The target is the binding subunit of a subtilase family AB5 toxin from Escherichia.

Target sequence: MKVWSALFLFMLVFTSPAKAEWTGDKTEGMYSEVMINKIHTGQFNSSPYFCLEAEQSEDKTIKACLLRNDSKWHPSFDTLYLQTMYFYTTGERIRLYYEPNVWSNEDFKKSLTSNALVGYSTCKEEACFGPRREKDK

Starting minibinder sequence: SDSPEEIEEVMRKIRPLIDKLAEIYKETPKSDKKFKREAKILYNGLQTVVGRLQAGAISKAEAKQLIARIVELYRERGADELADQAQALLDSL

Computed backbone of the complex, before any changes:
């Protein structure tokens, strides 16, 4: 085998197959059967954001926000905004996925939340479509 | 696309139900938590439909689809009085 052939084969051995993973699978939480009852929009460091508060019961609420430009969670900003507005408008019960401890600015956390909005699932007759998370509330 | 006159007509027809829901919310006792919350959520939803119509963000057809979905959801959760109000509105559009 020629030296160049050995180098090429060596490079192939060190390349791992790409893994397909849920972003934040082990750290992500969820709330099932919530209704969005509050929304807020604004700018942080001149970058758009929105927030919601959703309620499972009077004593069980979740707040989540999404900043357009500040983390790996923001690439679906426009889609999640439209879904948030849709569910706020209809008042339907949905499953909400979130990632805790994403937004680190102290004033933002204290005023709103550190939870990132990750996604939604629709629910029918108390059954929601989508993967389950260990942080299930 | 919808004319400004058509959009204004739709918003004008929604307004009476928004006003009625605000009154229902205020008059519903705090002890009737389910009905009071359902009235507030319907109020919020219809206010959002009006705001999006006014901003040109949705069409008349899209507003009707949202209200139809609201009727379906309120029927499903057993909120028939509020569903009847939303259905009557939908029928008028």
């Amino acid at each position: 085998m020629k030296v160049w052939s050995a180098l090429f084969l060596f490079m192939l051995v060190f390349t791992s197959p790409a893994k397909a993973e849920w972003t934040g699978d082990k750290t992500e939480g969820m709330y099932s059967e919530v209704m969005i009852n509050k929304i807020h929009t604004g700018q942080f460091n001149s970058s758009p954001y929105f927030c919601l508060e959703a309620e499972q019961s009077e004593d069980k609420t979740i707040k989540a926000c999404l900043l357009r430009n500040d983390s790996k969670w923001h690439p679906s900003f426009d889609t999640l905004y439209l879904q948030t507005m849709y569910f706020y408008t209809t008042g339907e019960r949905i499953r909400l996925y979130y990632e805790p401890n994403v937004w680190s600015n102290e004033d933002f956390k204290k005023s709103l939340t550190s939870n990132a909005l990750v996604g939604y699932s629709t629910c029918k007759e108390e059954a929601c479509f989508g993967p389950r998370r260990e942080k299930d509330k | 696309s919808d004319s400004p006159e058509e959009i204004e007509e739709v918003m004008r027809k929604i307004r009476p139900l928004i006003d009625k829901l605000a009154e229902i919310y205020k008059e519903t006792p705090k002890s009737d938590k389910k009905f009071k919350r359902e009235a507030k959520i319907l109020y919020n939803g219809l206010q959002t439909v009006v705001g999006r119509l006014q901003a040109g963000a949705i069409s008349k057809a899209e507003a009707k689809q949202l209200i139809a979905r609201i009727v379906e959801l309120y029927r499903e959760r057993g909120a028939d009085e509020l569903a009847d109000q939303a259905q009557a509105l939908l029928d008028s559009l």

All structures and binding outcomes described here are computed predictions, not assay measurements.

In round 1, I41M/E76N likely makes the design a far looser binder than the starting baseline, according to the prediction. Binder I41, on helix 2, originally rests against target M35, while binder E76, on helix 3, has no steady partner. The variant cannot be placed reliably on the target, and neither mutation can be singled out.

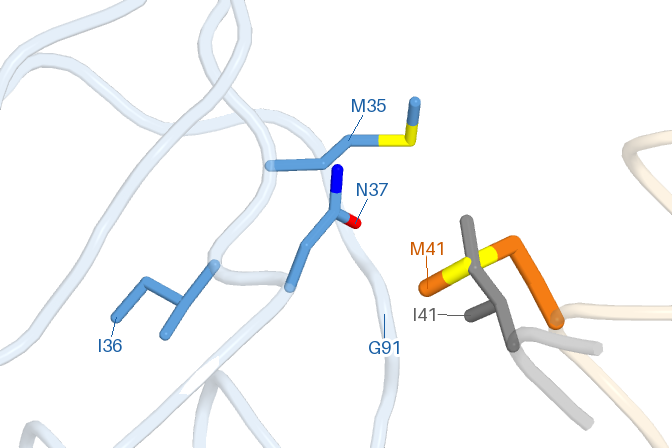
I41M is shown with the old side chain in gray, the new one in orange, and target M35, I36, N37 and G91 in blue. Dashes in these pictures mark polar contacts in a single prediction; some don't hold up in repeat predictions, and the text doesn't count them.

In round 2, predicted binding by the R37N variant trails the baseline by a wide margin. The helix 2 arginine forms a salt bridge with target E55, and with a short, neutral asparagine no dependable binding mode emerges. The charge pair probably helps anchor the helix.

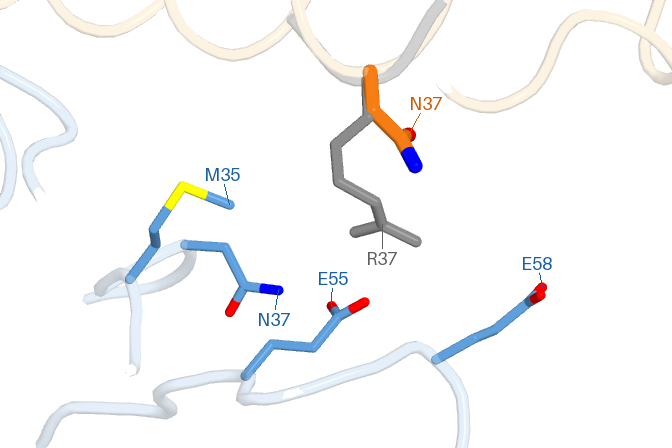
R37N is overlaid on the earlier design's pose, near target M35, N37, E55 and E58.

Round 3, I41F, reads as a large gain in predicted affinity. Where isoleucine meets only target M35, phenylalanine lies across M35, I36, N37 and E55, suggesting that a broad ring suits this strand surface. Binder K40 gains a salt bridge with target E55 and binder T48 reaches target Y88, although binder K33 loses its bridge to target E58. This variant becomes the baseline.

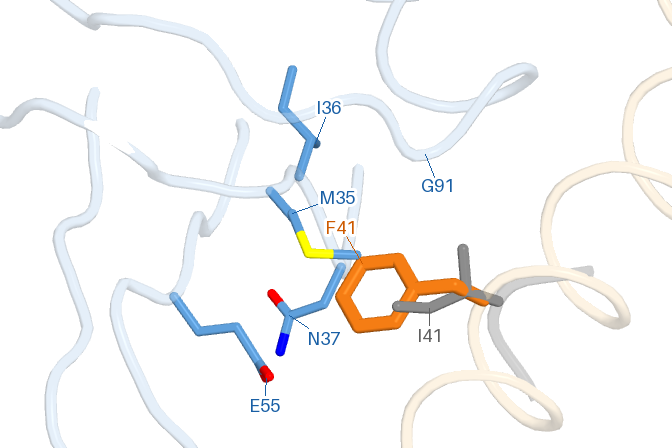
I41F is shown with target M35, I36, N37, E55 and G91.

In round 4, N44Q/A79M seems to hurt modelled binding severely. Binder N44, on helix 2, hydrogen-bonds to the backbone of target N37 and leans on target Y88, whereas binder A79 sits in a loop without a lasting contact. The variant's placement is too uncertain to show which mutation is responsible.

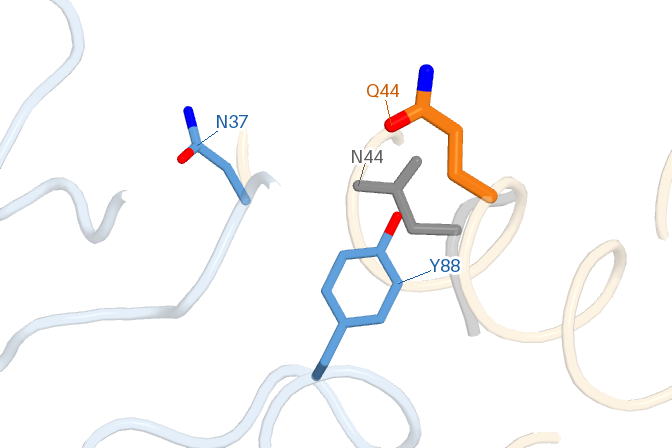
N44Q is overlaid on the earlier design's pose, beside target N37 and Y88.

In round 5, K33Y/R37H/F41K is predicted to give a looser binder than the baseline. On helix 2, Y33 settles against target E58, but H37 only grazes the target, and K41 trades the ring's broad packing for a hydrogen bond to the backbone of target I36. Binder positions 37 and 40 both lose their salt bridges with target E55. These losses plausibly outweigh the new contacts.

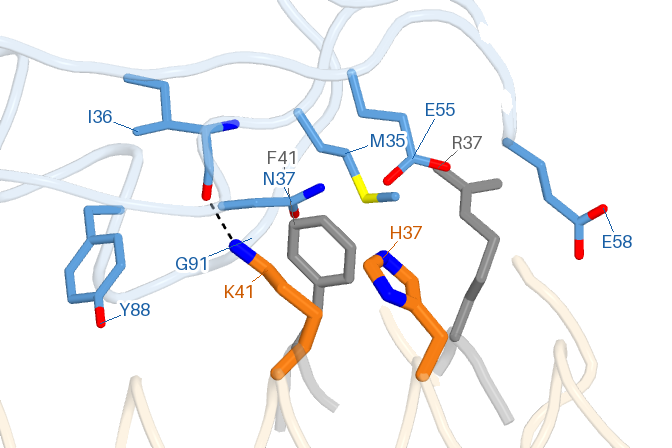
F41K and R37H are shown with target residues including M35, I36, N37 and E55.

In round 6, computed binding by the R69F variant falls far behind the baseline. Binder R69, on helix 3, lies against target T90 and pairs with target E92. Phenylalanine yields no trustworthy complex, suggesting that nonpolar bulk cannot replace this salt bridge.

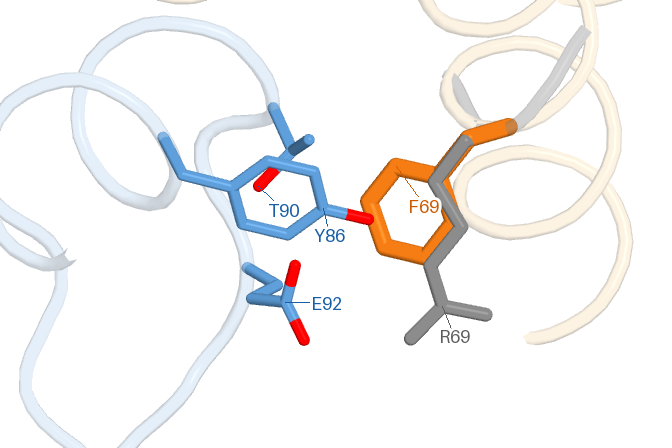
R69F is overlaid on the earlier design's pose, near target Y86, T90 and E92.

For round 7, K33R/R52Y/L73V, the prediction is a probable gain in affinity. Binder R33 forms a salt bridge with target E58, which the lysine only brushes. Binder Y52, on helix 2, stays at the fringe of target M85, and V73, on helix 3, keeps the leucine's contact with target E92 but not T90. Binder R77 picks up target M35, while binder T48 loses target Y88. The new bridge is a plausible cause, though not an isolated one, and all three mutations enter the baseline.

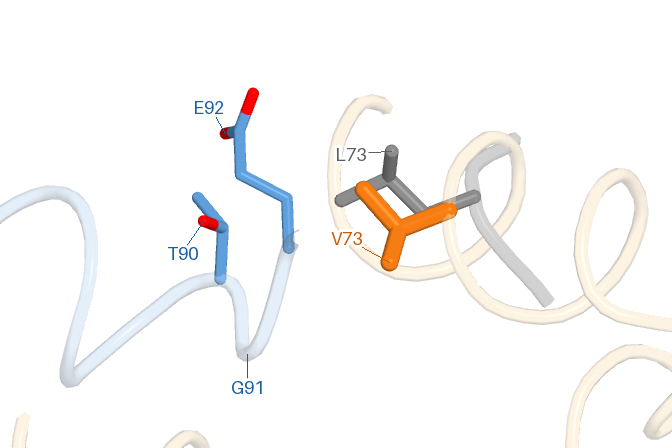
L73V is shown with target T90, G91 and E92.

In round 8, N44A/E76R/A86I appears to do great harm to predicted binding. Binder A44 still touches target Y88, binder position 76 still skims target K124, and position 86, on the binder's helix 4, has no stable contact before or after. The contacts do not explain the loss.

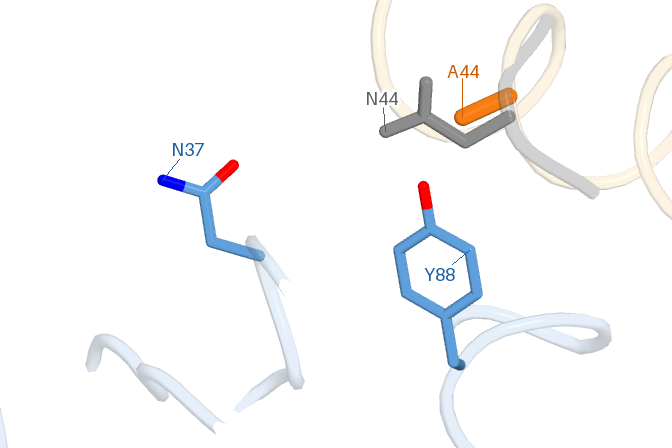
N44A is shown with target N37 and Y88.

In round 9, N44Q/Y74R is expected to make the binder tighter than the baseline. Binder Q44 keeps the packing on target Y88 and adds hydrogen bonds to the backbone of target I36 and Y88. On helix 3, R74 replaces a marginal contact with target T90 by a hydrogen bond to the backbone of target G91, a bond that binder R77 gives up. Binder R33 also bridges to target D59, binder I70 meets target T89, and binder R37 no longer sits near the like charge of target R93.

Long polar side chains seem suited to reaching this exposed backbone. However, N44Q also features in the round 4 loss, so its partner mutation or the surrounding sequence evidently matters. Both mutations are carried forward.

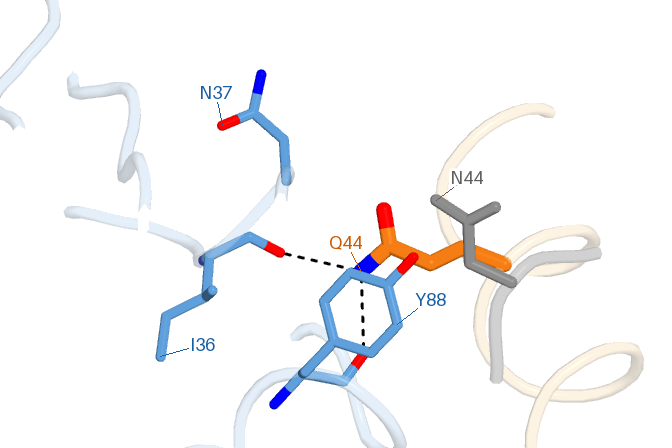
N44Q is shown with target I36, N37 and Y88.

In round 10, modelled binding by the K40L/V73S/R74S variant lags far behind the baseline. On helix 2, L40 forfeits the salt bridge with target E55. Binder S74 loses the bond to target G91, although binder R77 regains it and binder S73 adds one to the backbone of target T90. The bridge from binder R33 to target D59 also disappears, along with some packing. The new hydrogen bonds apparently cannot compensate.

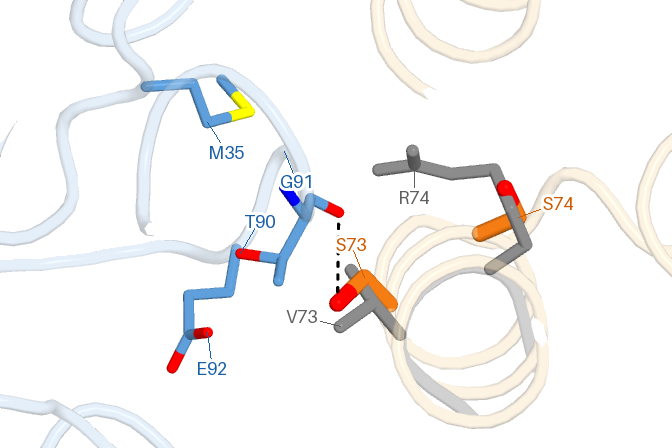
V73S and R74S are shown with target M35, T90, G91 and E92.

Round 11, G45E/R77N, reads as a large loss in computed affinity. Binder G45, on helix 2, just meets target T89, while binder R77 rests on target M35 near the positive target R93. The variant has no reliable placement. Glutamate may crowd the interface, but the loss of the arginine could also contribute.

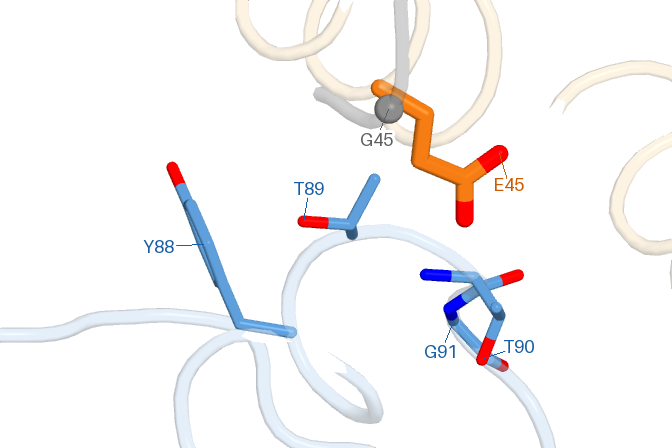
G45E is shown with target Y88, T89, T90 and G91.

In round 12, T48Y/V73Q seems to weaken predicted binding sharply. On helix 2, Y48 expands the threonine's contact with target T89 to include I39, M85 and Y88, while binder Q73 stays against target E92. Other contacts form too, but binder K40 loses its bridge to target E55 and binder L66 leaves target T89. The larger side chains may gain surface at the cost of shifting the helices.

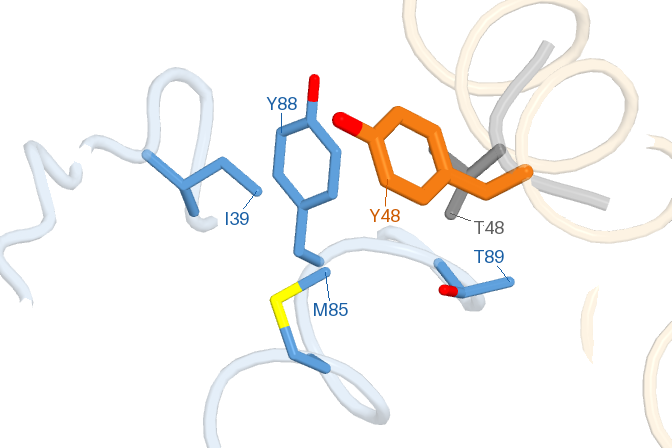
T48Y is shown with target I39, M85, Y88 and T89.

In round 13, R33K/Q44G likely loosens the modelled binding relative to the baseline. Binder K33 barely reaches target E58, where arginine bridges both E58 and D59. Binder G44 gives up the glutamine's hydrogen bonds and its packing on target Y88, and glycine may also destabilize the helix. Either mutation could account for the decline.

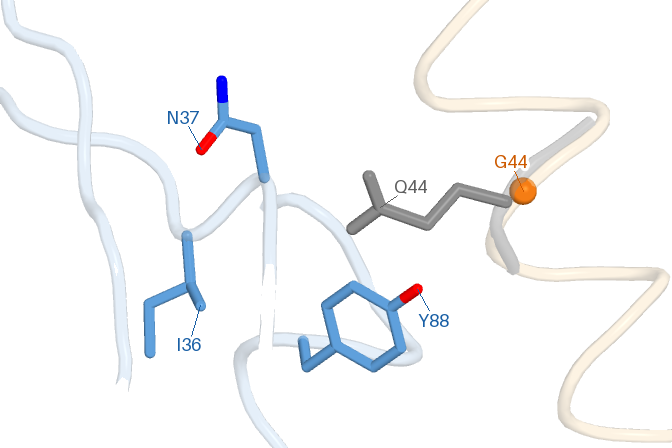
Q44G is shown with target I36, N37 and Y88.

In round 14, predicted binding by the Y52W variant resembles that of the baseline. Tryptophan lies against target M85, which tyrosine only grazes, but binder L66 loses contact with target T89. The changes may cancel, or this peripheral position may matter little. The baseline keeps Y52.

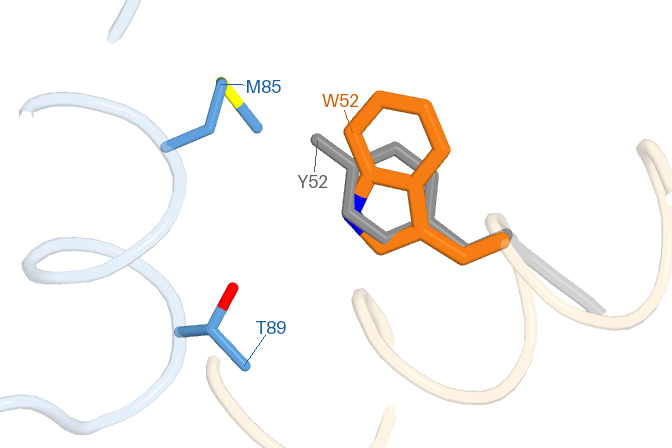
Y52W is shown with target M85 and T89.

For round 15, G45R, the prediction is a large loss in affinity. Unlike glycine, arginine hydrogen-bonds to the backbone of target I36 and Y88 and presses against target Y88 and T89. Yet the salt bridges from binder R33 to target D59 and from binder K40 to target E55 break, while binder R37 gains one with target E58. Accommodating the side chain seems to displace helix 2.

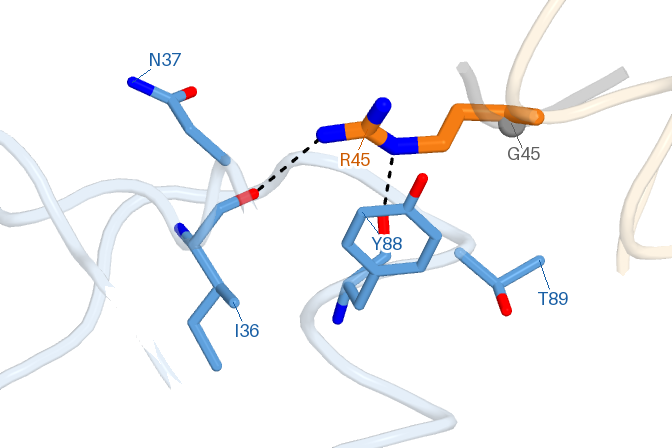
G45R is shown with target I36, N37, Y88 and T89.

In round 16, G45D appears to hurt computed binding badly. Glycine's light contact with target T89 gives way to a complex with no dependable arrangement. Since acidic and basic replacements both fare poorly, lack of room is a likelier cause than charge.

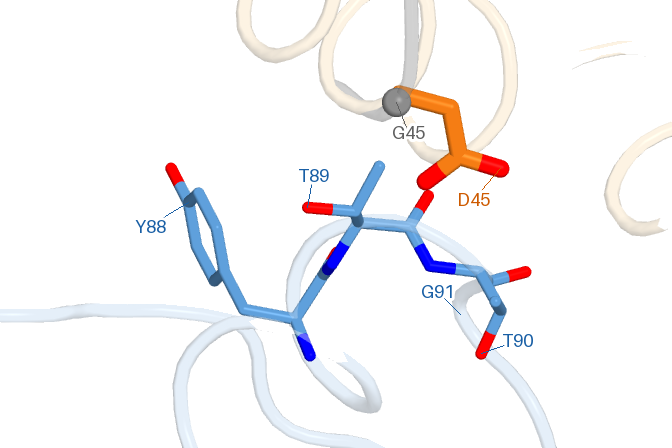
G45D is overlaid on the earlier design's pose, near target Y88, T89, T90 and G91.

In round 17, T48I is predicted to make the binder much looser than the baseline. Isoleucine keeps the contact with target T89 and adds Y88, but binder R33 loses its bridge to target D59 and binder I70 leaves target T89. As with tyrosine, a larger, less polar side chain here may disturb the fit elsewhere.

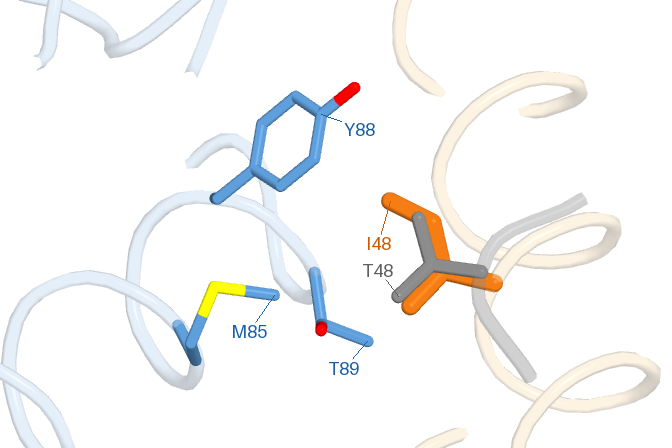
T48I is shown with target M85, Y88 and T89.

The best design overall comes from round 9. It carries K33R/I41F/N44Q/R52Y/L73V/Y74R and is predicted to bind far better than the starting design, with a confidently modelled interface.

Final sequence: SDSPEEIEEVMRKIRPLIDKLAEIYKETPKSDRKFKREAKFLYQGLQTVVGYLQAGAISKAEAKQLIARIVEVRRERGADELADQAQALLDSL

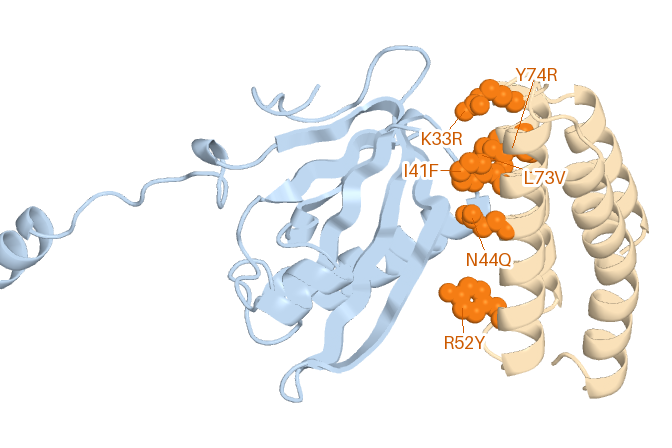
The whole final complex is shown with the target in pale blue, the binder in pale orange, and side chains that differ from the start as orange spheres.

Against this target, the predictions favor long, positive side chains along binder helix 2: R33 for target E58 and D59, and R37 and K40 for target E55. They favor an aromatic ring at binder position 41, over target M35, N37 and E55, the only gain traced to a single mutation. On helix 3, binder R69 pairs with target E92, while the nonpolar binder residues L66, I70 and V73 cover target Y86, T89 and E92. Binder Q44 and R74, favored as a pair, supply hydrogen bonds to the target backbone.

The predictions also favor keeping glycine at binder position 45 and threonine at 48, whereas position 52 tolerates either tyrosine or tryptophan. They disfavor removing the arginines at binder positions 37 and 69, and adding bulk near target Y88 and T89 that gains local contacts at the expense of established salt bridges.